# Minibinder variants against a RelE/ParE family toxin

The target is a bacterial RelE/ParE family toxin from a type II toxin-antitoxin system.

Target sequence: MTYQIIVRPEAAREIQDAFDWYEEKSEGLGLEFLRAADACLAGIKRSPLASPIVHEQIRRALLRRFPYALFYLVQAESIIVLACFHVKRHPVDWMRRIQAKPGL

Starting binder sequence: MAKKIYKELKKIQKEIIKQLLKNNGKATIKATLSDGTKIDLEVEAEVEDVKKGELEPKKVKDESKIPRHLLWMLLGQVPLDQ

Structure prediction before any mutation:
Amino acid sequence: MTYQIIVRPEAAREIQDAFDWYEEKSEGLGLEFLRAADACLAGIKRSPLASPIVHEQIRRALLRRFPYALFYLVQAESIIVLACFHVKRHPVDWMRRIQAKPGL
Amino acid sequence: MAKKIYKELKKIQKEIIKQLLKNNGKATIKATLSDGTKIDLEVEAEVEDVKKGELEPKKVKDESKIPRHLLWMLLGQVPLDQ
Repeated sequence: MTYQIIVRPEAAREIQDAFDWYEEKSEGLGLEFLRAADACLAGIKRSPLASPIVHEQIRRALLRRFPYALFYLVQAESIIVLACFHVKRHPVDWMRRIQAKPGL
Repeated sequence: MAKKIYKELKKIQKEIIKQLLKNNGKATIKATLSDGTKIDLEVEAEVEDVKKGELEPKKVKDESKIPRHLLWMLLGQVPLDQ
């Protein structure tokens, strides 16, 4: 079964914000963050159900080298990336946003 | 190495925007990065979106099979599954 990756605008913005933050710390570090995020997505696509469920059907996959996680749902033909949050961020901060997700 | 590649990608990103604005939403880039990575892209986007700083490509043709994270950086958004 081949899954289509769909990244919600909120998640894409969070990835961009993290990229910008790391580039401000050191030139090229944000690019390494994007590489880690892409590798994480590739791993999710290979094994969509391997990551643990953290709330209802939402799964969490950790990035390597960076303290961030991708939060996603698996549907019949799609992997829907809902958020990209720092691991220290309190769960309530992202759950509210995810619960208000029309069109899933 | 990542620092140098990042600077080269920023220059290419600026050139993409410049061409999109100049050529009514069309840009063509051919370049080789210092690590040997080849860039061969054709990008189409709405000029009004580019003027707002919101590059949302309508069409991307990637002959060089650029690594996905580099496309992310160049296009300012997560590339569609190919």

All structures and changes in binding described here are computed predictions, with no measurement to confirm them.

## Helix 1, helix 3 and the C-terminal loop

Variant 1 introduces Q77P into the starting binder, which serves as the first template, meaning the best design so far. Binder Q77 lies in the loop after helix 3 and has no stable target contact. Relative to the template, Q77P is predicted to disfavor complex formation. No reliable bound structure emerges. Proline restricts the backbone, which may not suit the loop in this sequence context.

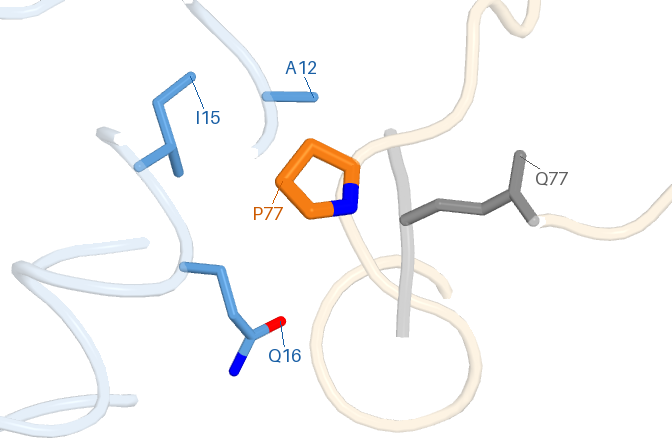
Binder substitution Q77P beside target A12, I15 and Q16, with the old side chain in gray, the new one in orange and target residues in blue. Dashes in these pictures mark polar contacts in a single prediction; the discussion ignores those that don't recur across predictions.

Variant 2 combines Y6N in helix 1 with V78I in the loop. Binder Y6 rests against target F19, E23 and G28, and binder V78 against target V7. With these substitutions, the modelled complex forms less readily. Its geometry is uncertain. Asparagine may be too small to replace the ring, although the added bulk of isoleucine could also contribute.

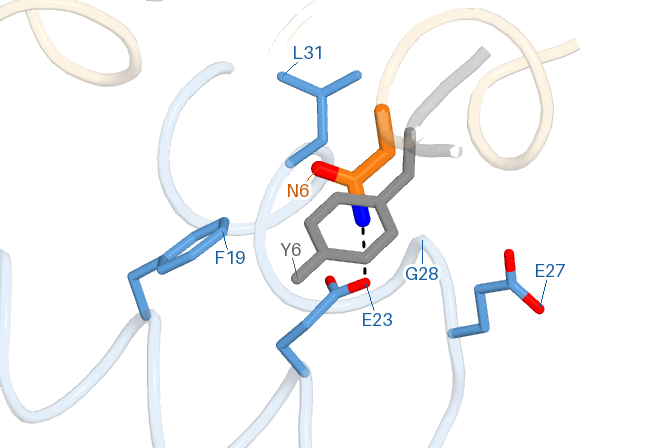
Y6N beside target F19, E23, E27, G28 and L31.

Variant 3 carries H69L in helix 3, where the histidine contacts target L31, L34 and R35. The complex is predicted to be looser than with the template. The leucine cannot be placed with confidence. Despite the two neighboring target leucines, this site may prefer a flat ring or a hydrogen-bonding group.

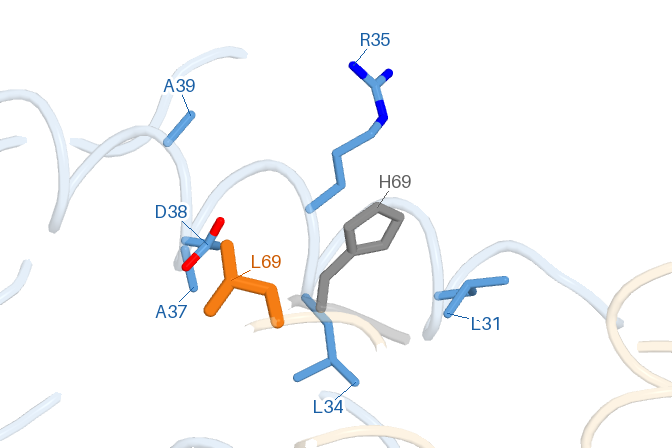
H69L, overlaid on the template's pose, near target L31, L34, R35 and D38.

Variant 4 pairs Y6R with D81I. Binder Y6 lies against target F19, E23 and G28, while loop residue D81 hydrogen-bonds to the backbone of target I5. Once both are introduced, the predicted interaction weakens. No dependable pose results. Losing either the aromatic surface or the hydrogen-bonding carboxylate could be responsible.

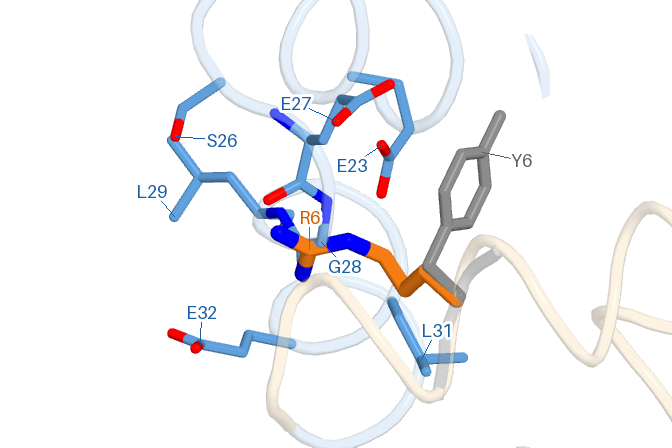
Y6R, overlaid on the template's pose, near target E23, E27, G28 and L31.

Variant 5 makes R68P in helix 3, replacing an arginine that lies against target D38 and forms a salt bridge with it. The substitution is computed to destabilize the complex. The binding mode is unresolved, but proline removes the positive charge and may also distort the helix.

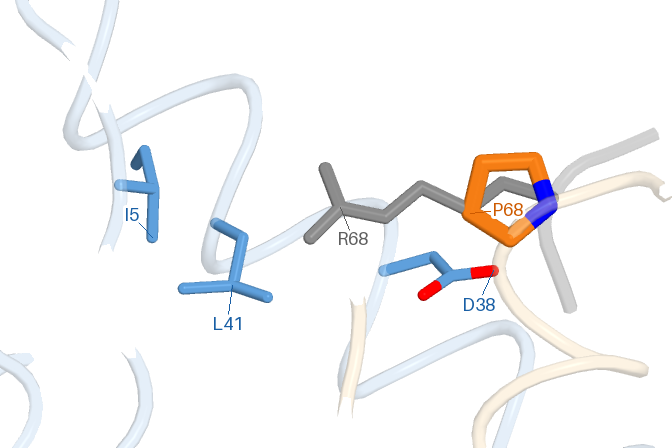
R68P beside target I5, D38 and L41.

Variant 6 joins L9Y in helix 1 with W72M in helix 3. Binder L9 touches target L31, and binder W72 spans target L34, A37, D38 and L41. In the prediction, the pair seems to disfavor complex formation. Without a trustworthy structure, both crowding by tyrosine and loss of the broad indole ring remain plausible causes. The starting binder is still the template.

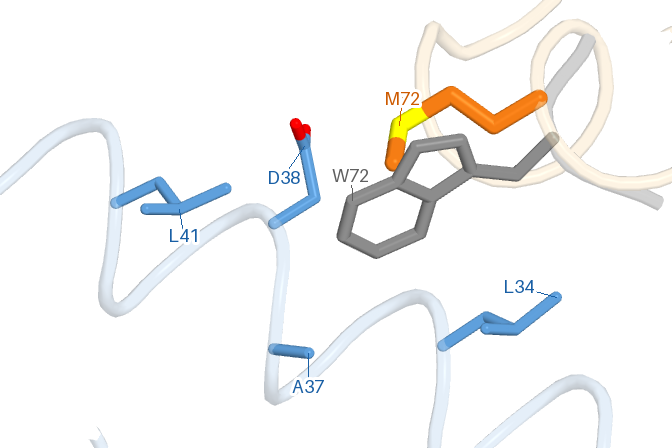
W72M, overlaid on the template's pose, near target L34, A37, D38 and L41.

## The loop and the folded body

Variant 7 introduces L80Y at a loop position where leucine makes no lasting target contact. Upon this substitution, the complex is predicted to form more readily. Y80 lies against target strand residues I5 and V7 and helix residue L41, and hydrogen-bonds to target D38. Binder V78 also reaches target A12, while binder D81 gains a hydrogen bond to target Q4 and a backbone pairing with target V7. By offering both a ring and a hydroxyl, tyrosine probably helps settle the loop along the strand. This variant becomes the template.

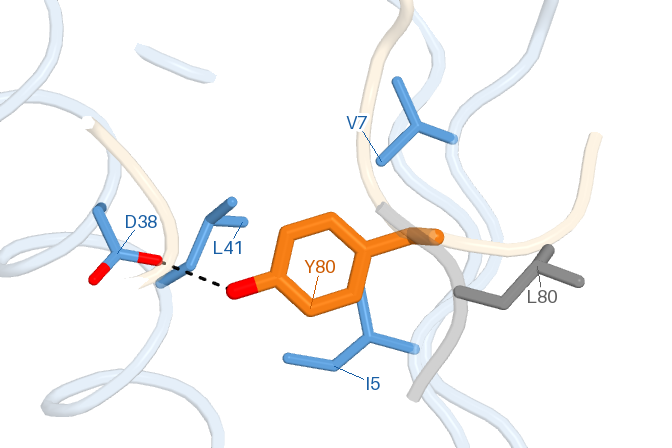
L80Y beside target I5, V7, D38 and L41.

Variant 8 makes D62L in binder strand 3, where the aspartate has no consistent target contact. The complex is expected to be far looser than with the template. No credible pose is obtained, and the interface contacts do not explain the result. An effect on the binder's own fold is possible.

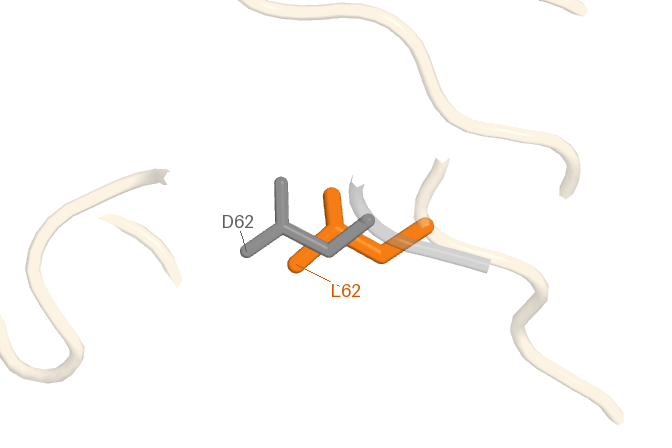
D62L, with no target residue close enough to be drawn.

Variant 9 carries Y6E, replacing the ring that rests on target E23 and G28 in this template. With glutamate in place, the modelled interaction weakens sharply. Its new contacts are uncertain, but it probably sacrifices packing while bringing negative charge near target E23 and E27.

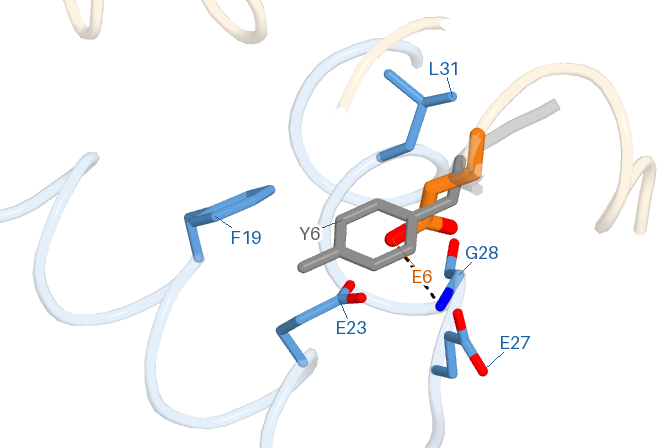
Y6E beside target F19, E23, E27, G28 and L31.

Variant 10 combines M73F in helix 3 with Q77P. Binder M73 contacts target F19 and L31, whereas Q77 has no steady partner on the target. Together they are predicted to stabilize the complex. F73 keeps the methionine's partners, and P77 now sits against target A12, I15 and Q16. The pose shifts: binder Y6 gains a hydrogen bond to target E23 and contact with E27, and binder W72 reaches target V7. Binder A2, K3 and H69 lose contact with target E32, E27 and L31, respectively.

The two new rings may fit the target's helical surface better in this pose. Q77P alone was unfavorable in the starting binder, which also lacked Y80, so neither substitution can take the credit separately. Both enter the template.

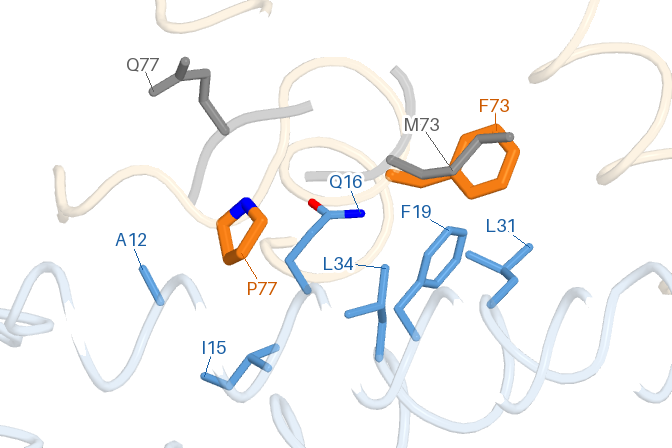
M73F and Q77P beside target A12, I15, Q16, F19, L31 and L34.

## Contacts around target L31 and V7

Variant 11 introduces H69R. The histidine now lies against target L34 and R35 and hydrogen-bonds to D38. Relative to the template, H69R is predicted to strongly disfavor complex formation. No clear binding mode emerges. Although arginine could pair with target D38, repulsion from target R35 and loss of the ring may outweigh that.

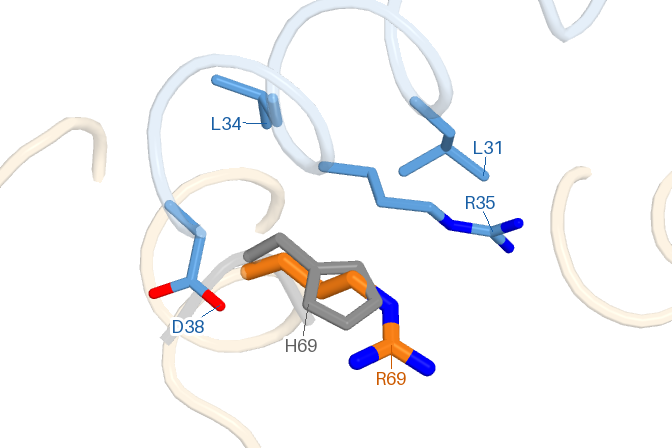
H69R beside target L31, L34, R35 and D38.

Variant 12 pairs L9D with the loop substitution P79F. Binder L9 only grazes target L31, and binder P79 has similarly light contact with target V7. With both changes, the computed complex forms much less readily. The pose is unreliable, and such slight contacts hardly explain the loss. Aspartate might disturb helix 1, or the loop might need the rigidity of proline.

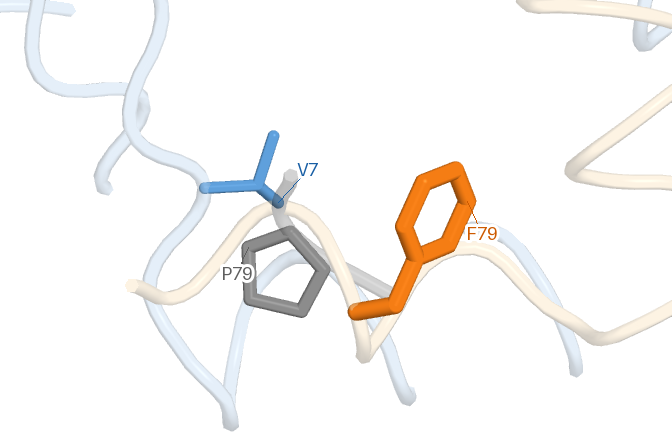
P79F beside target V7.

Variant 13 makes V78Q in the loop, where valine no longer holds a stable target contact. The complex is predicted to be far tighter than with the template. Q78 merely brushes target V7, so contacts do not account for the gain. A polar side chain may better suit a position that is probably exposed. V78Q is carried forward.

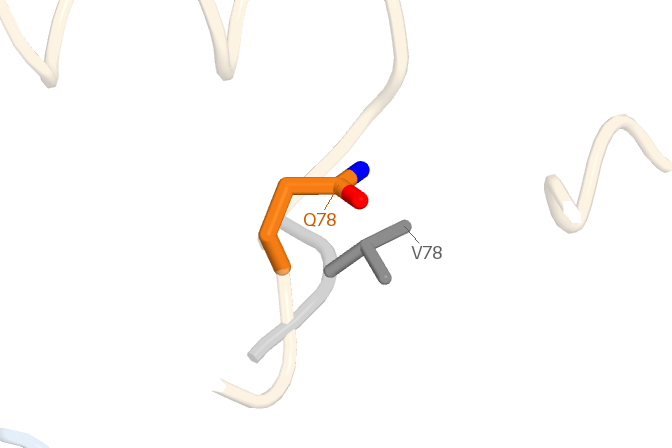
V78Q, with no target residue near enough to be drawn.

## The rings of helices 3 and 1

Variant 14 carries H69Y. Here the histidine contacts target L34, R35 and D38, with hydrogen bonding to D38 that also involves the backbone. Once tyrosine is introduced, the predicted interaction strengthens. Y69 keeps that packing and the backbone hydrogen bond, extends to target L31, and exchanges the other D38 hydrogen bond for one to target R35. Given the leucine and arginine results, the site seems to prefer an aromatic ring with a polar group. H69Y joins the template.

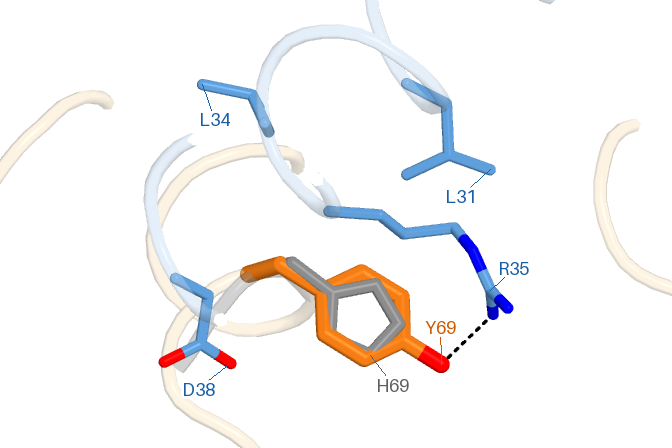
H69Y beside target L31, L34, R35 and D38.

Variant 15 introduces W72F, replacing an indole set among target V7, I15, L34 and L41. The substitution greatly destabilizes the modelled complex. F72 touches target I15, Q16 and L34 but no longer V7 or L41. Binder R68 also loses its packing against target D38 and L41, and its proximity to the like-charged target K45. The smaller ring probably cannot span this hydrophobic patch.

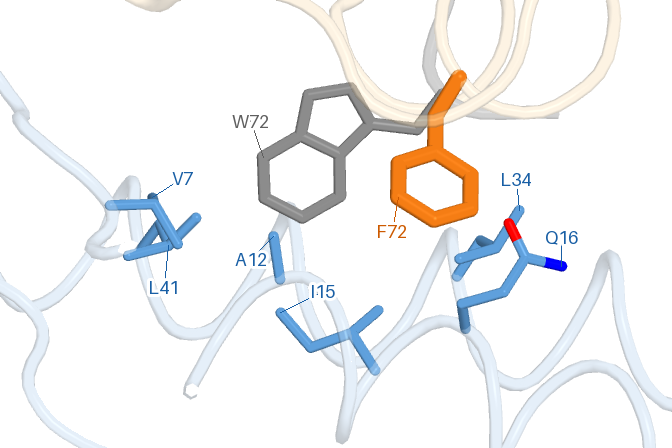
W72F beside target V7, A12, I15, Q16, L34 and L41.

Variant 16 combines Y6R with W72L. Binder Y6 hydrogen-bonds to target E23 and rests on E23, E27 and G28, while binder W72 contacts target V7, I15, L34 and L41. Relative to the template, the pair is predicted to disfavor complex formation severely. No convincing pose remains. Removing both aromatic side chains probably costs too much packing, though their shares cannot be separated.

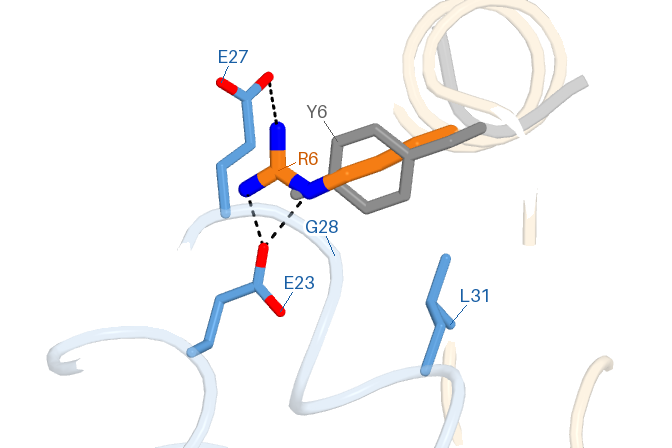
Y6R beside target E23, E27, G28 and L31.

## The whole interface

The best design is variant 14, which carries H69Y, M73F, Q77P, V78Q and L80Y. It ranks far above the starting binder in predicted binding, and its interface is modelled with confidence.

Final binder sequence: MAKKIYKELKKIQKEIIKQLLKNNGKATIKATLSDGTKIDLEVEAEVEDVKKGELEPKKVKDESKIPRYLLWFLLGPQPYDQ

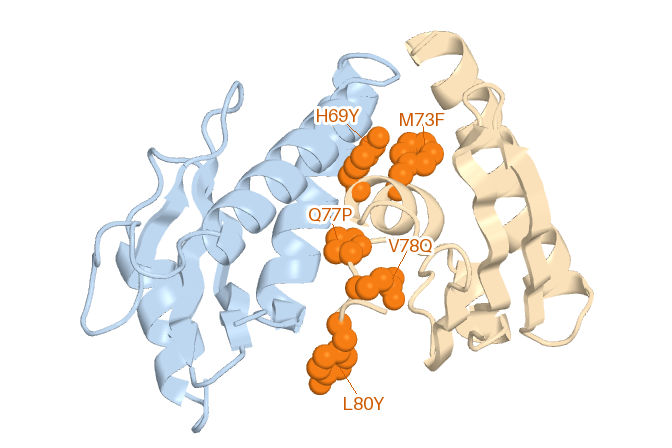
The final complex, with the target in pale blue, the binder in pale orange and the side chains that differ from the start as orange spheres.

The predictions favor an aromatic face on binder helix 3. Tryptophan at 72 bridges target V7, I15, L34 and L41, and tyrosine at 69 combines packing against target L31 and L34 with a hydrogen bond to R35. Phenylalanine at 73 covers target F19 and L31, although it is supported only together with proline at 77, which meets target A12, I15 and Q16. Arginine at 68 supplies a salt bridge to target D38, and tyrosine at 6 holds helix 1 against target E23, E27 and G28.

In the binder's loop, the predictions favor glutamine over valine at 78 and tyrosine over leucine at 80. In the final model, Y80 rests on target I6, and the backbone of binder P79 pairs with target V7.

The predictions argue against a smaller ring at binder position 72, leucine or arginine at 69, glutamate at 6, proline at 68 and leucine at 62. The other replacements at 6 and 72, and those at 9, 79 and 81, appear only in unfavorable pairs, so the evidence against each is weaker.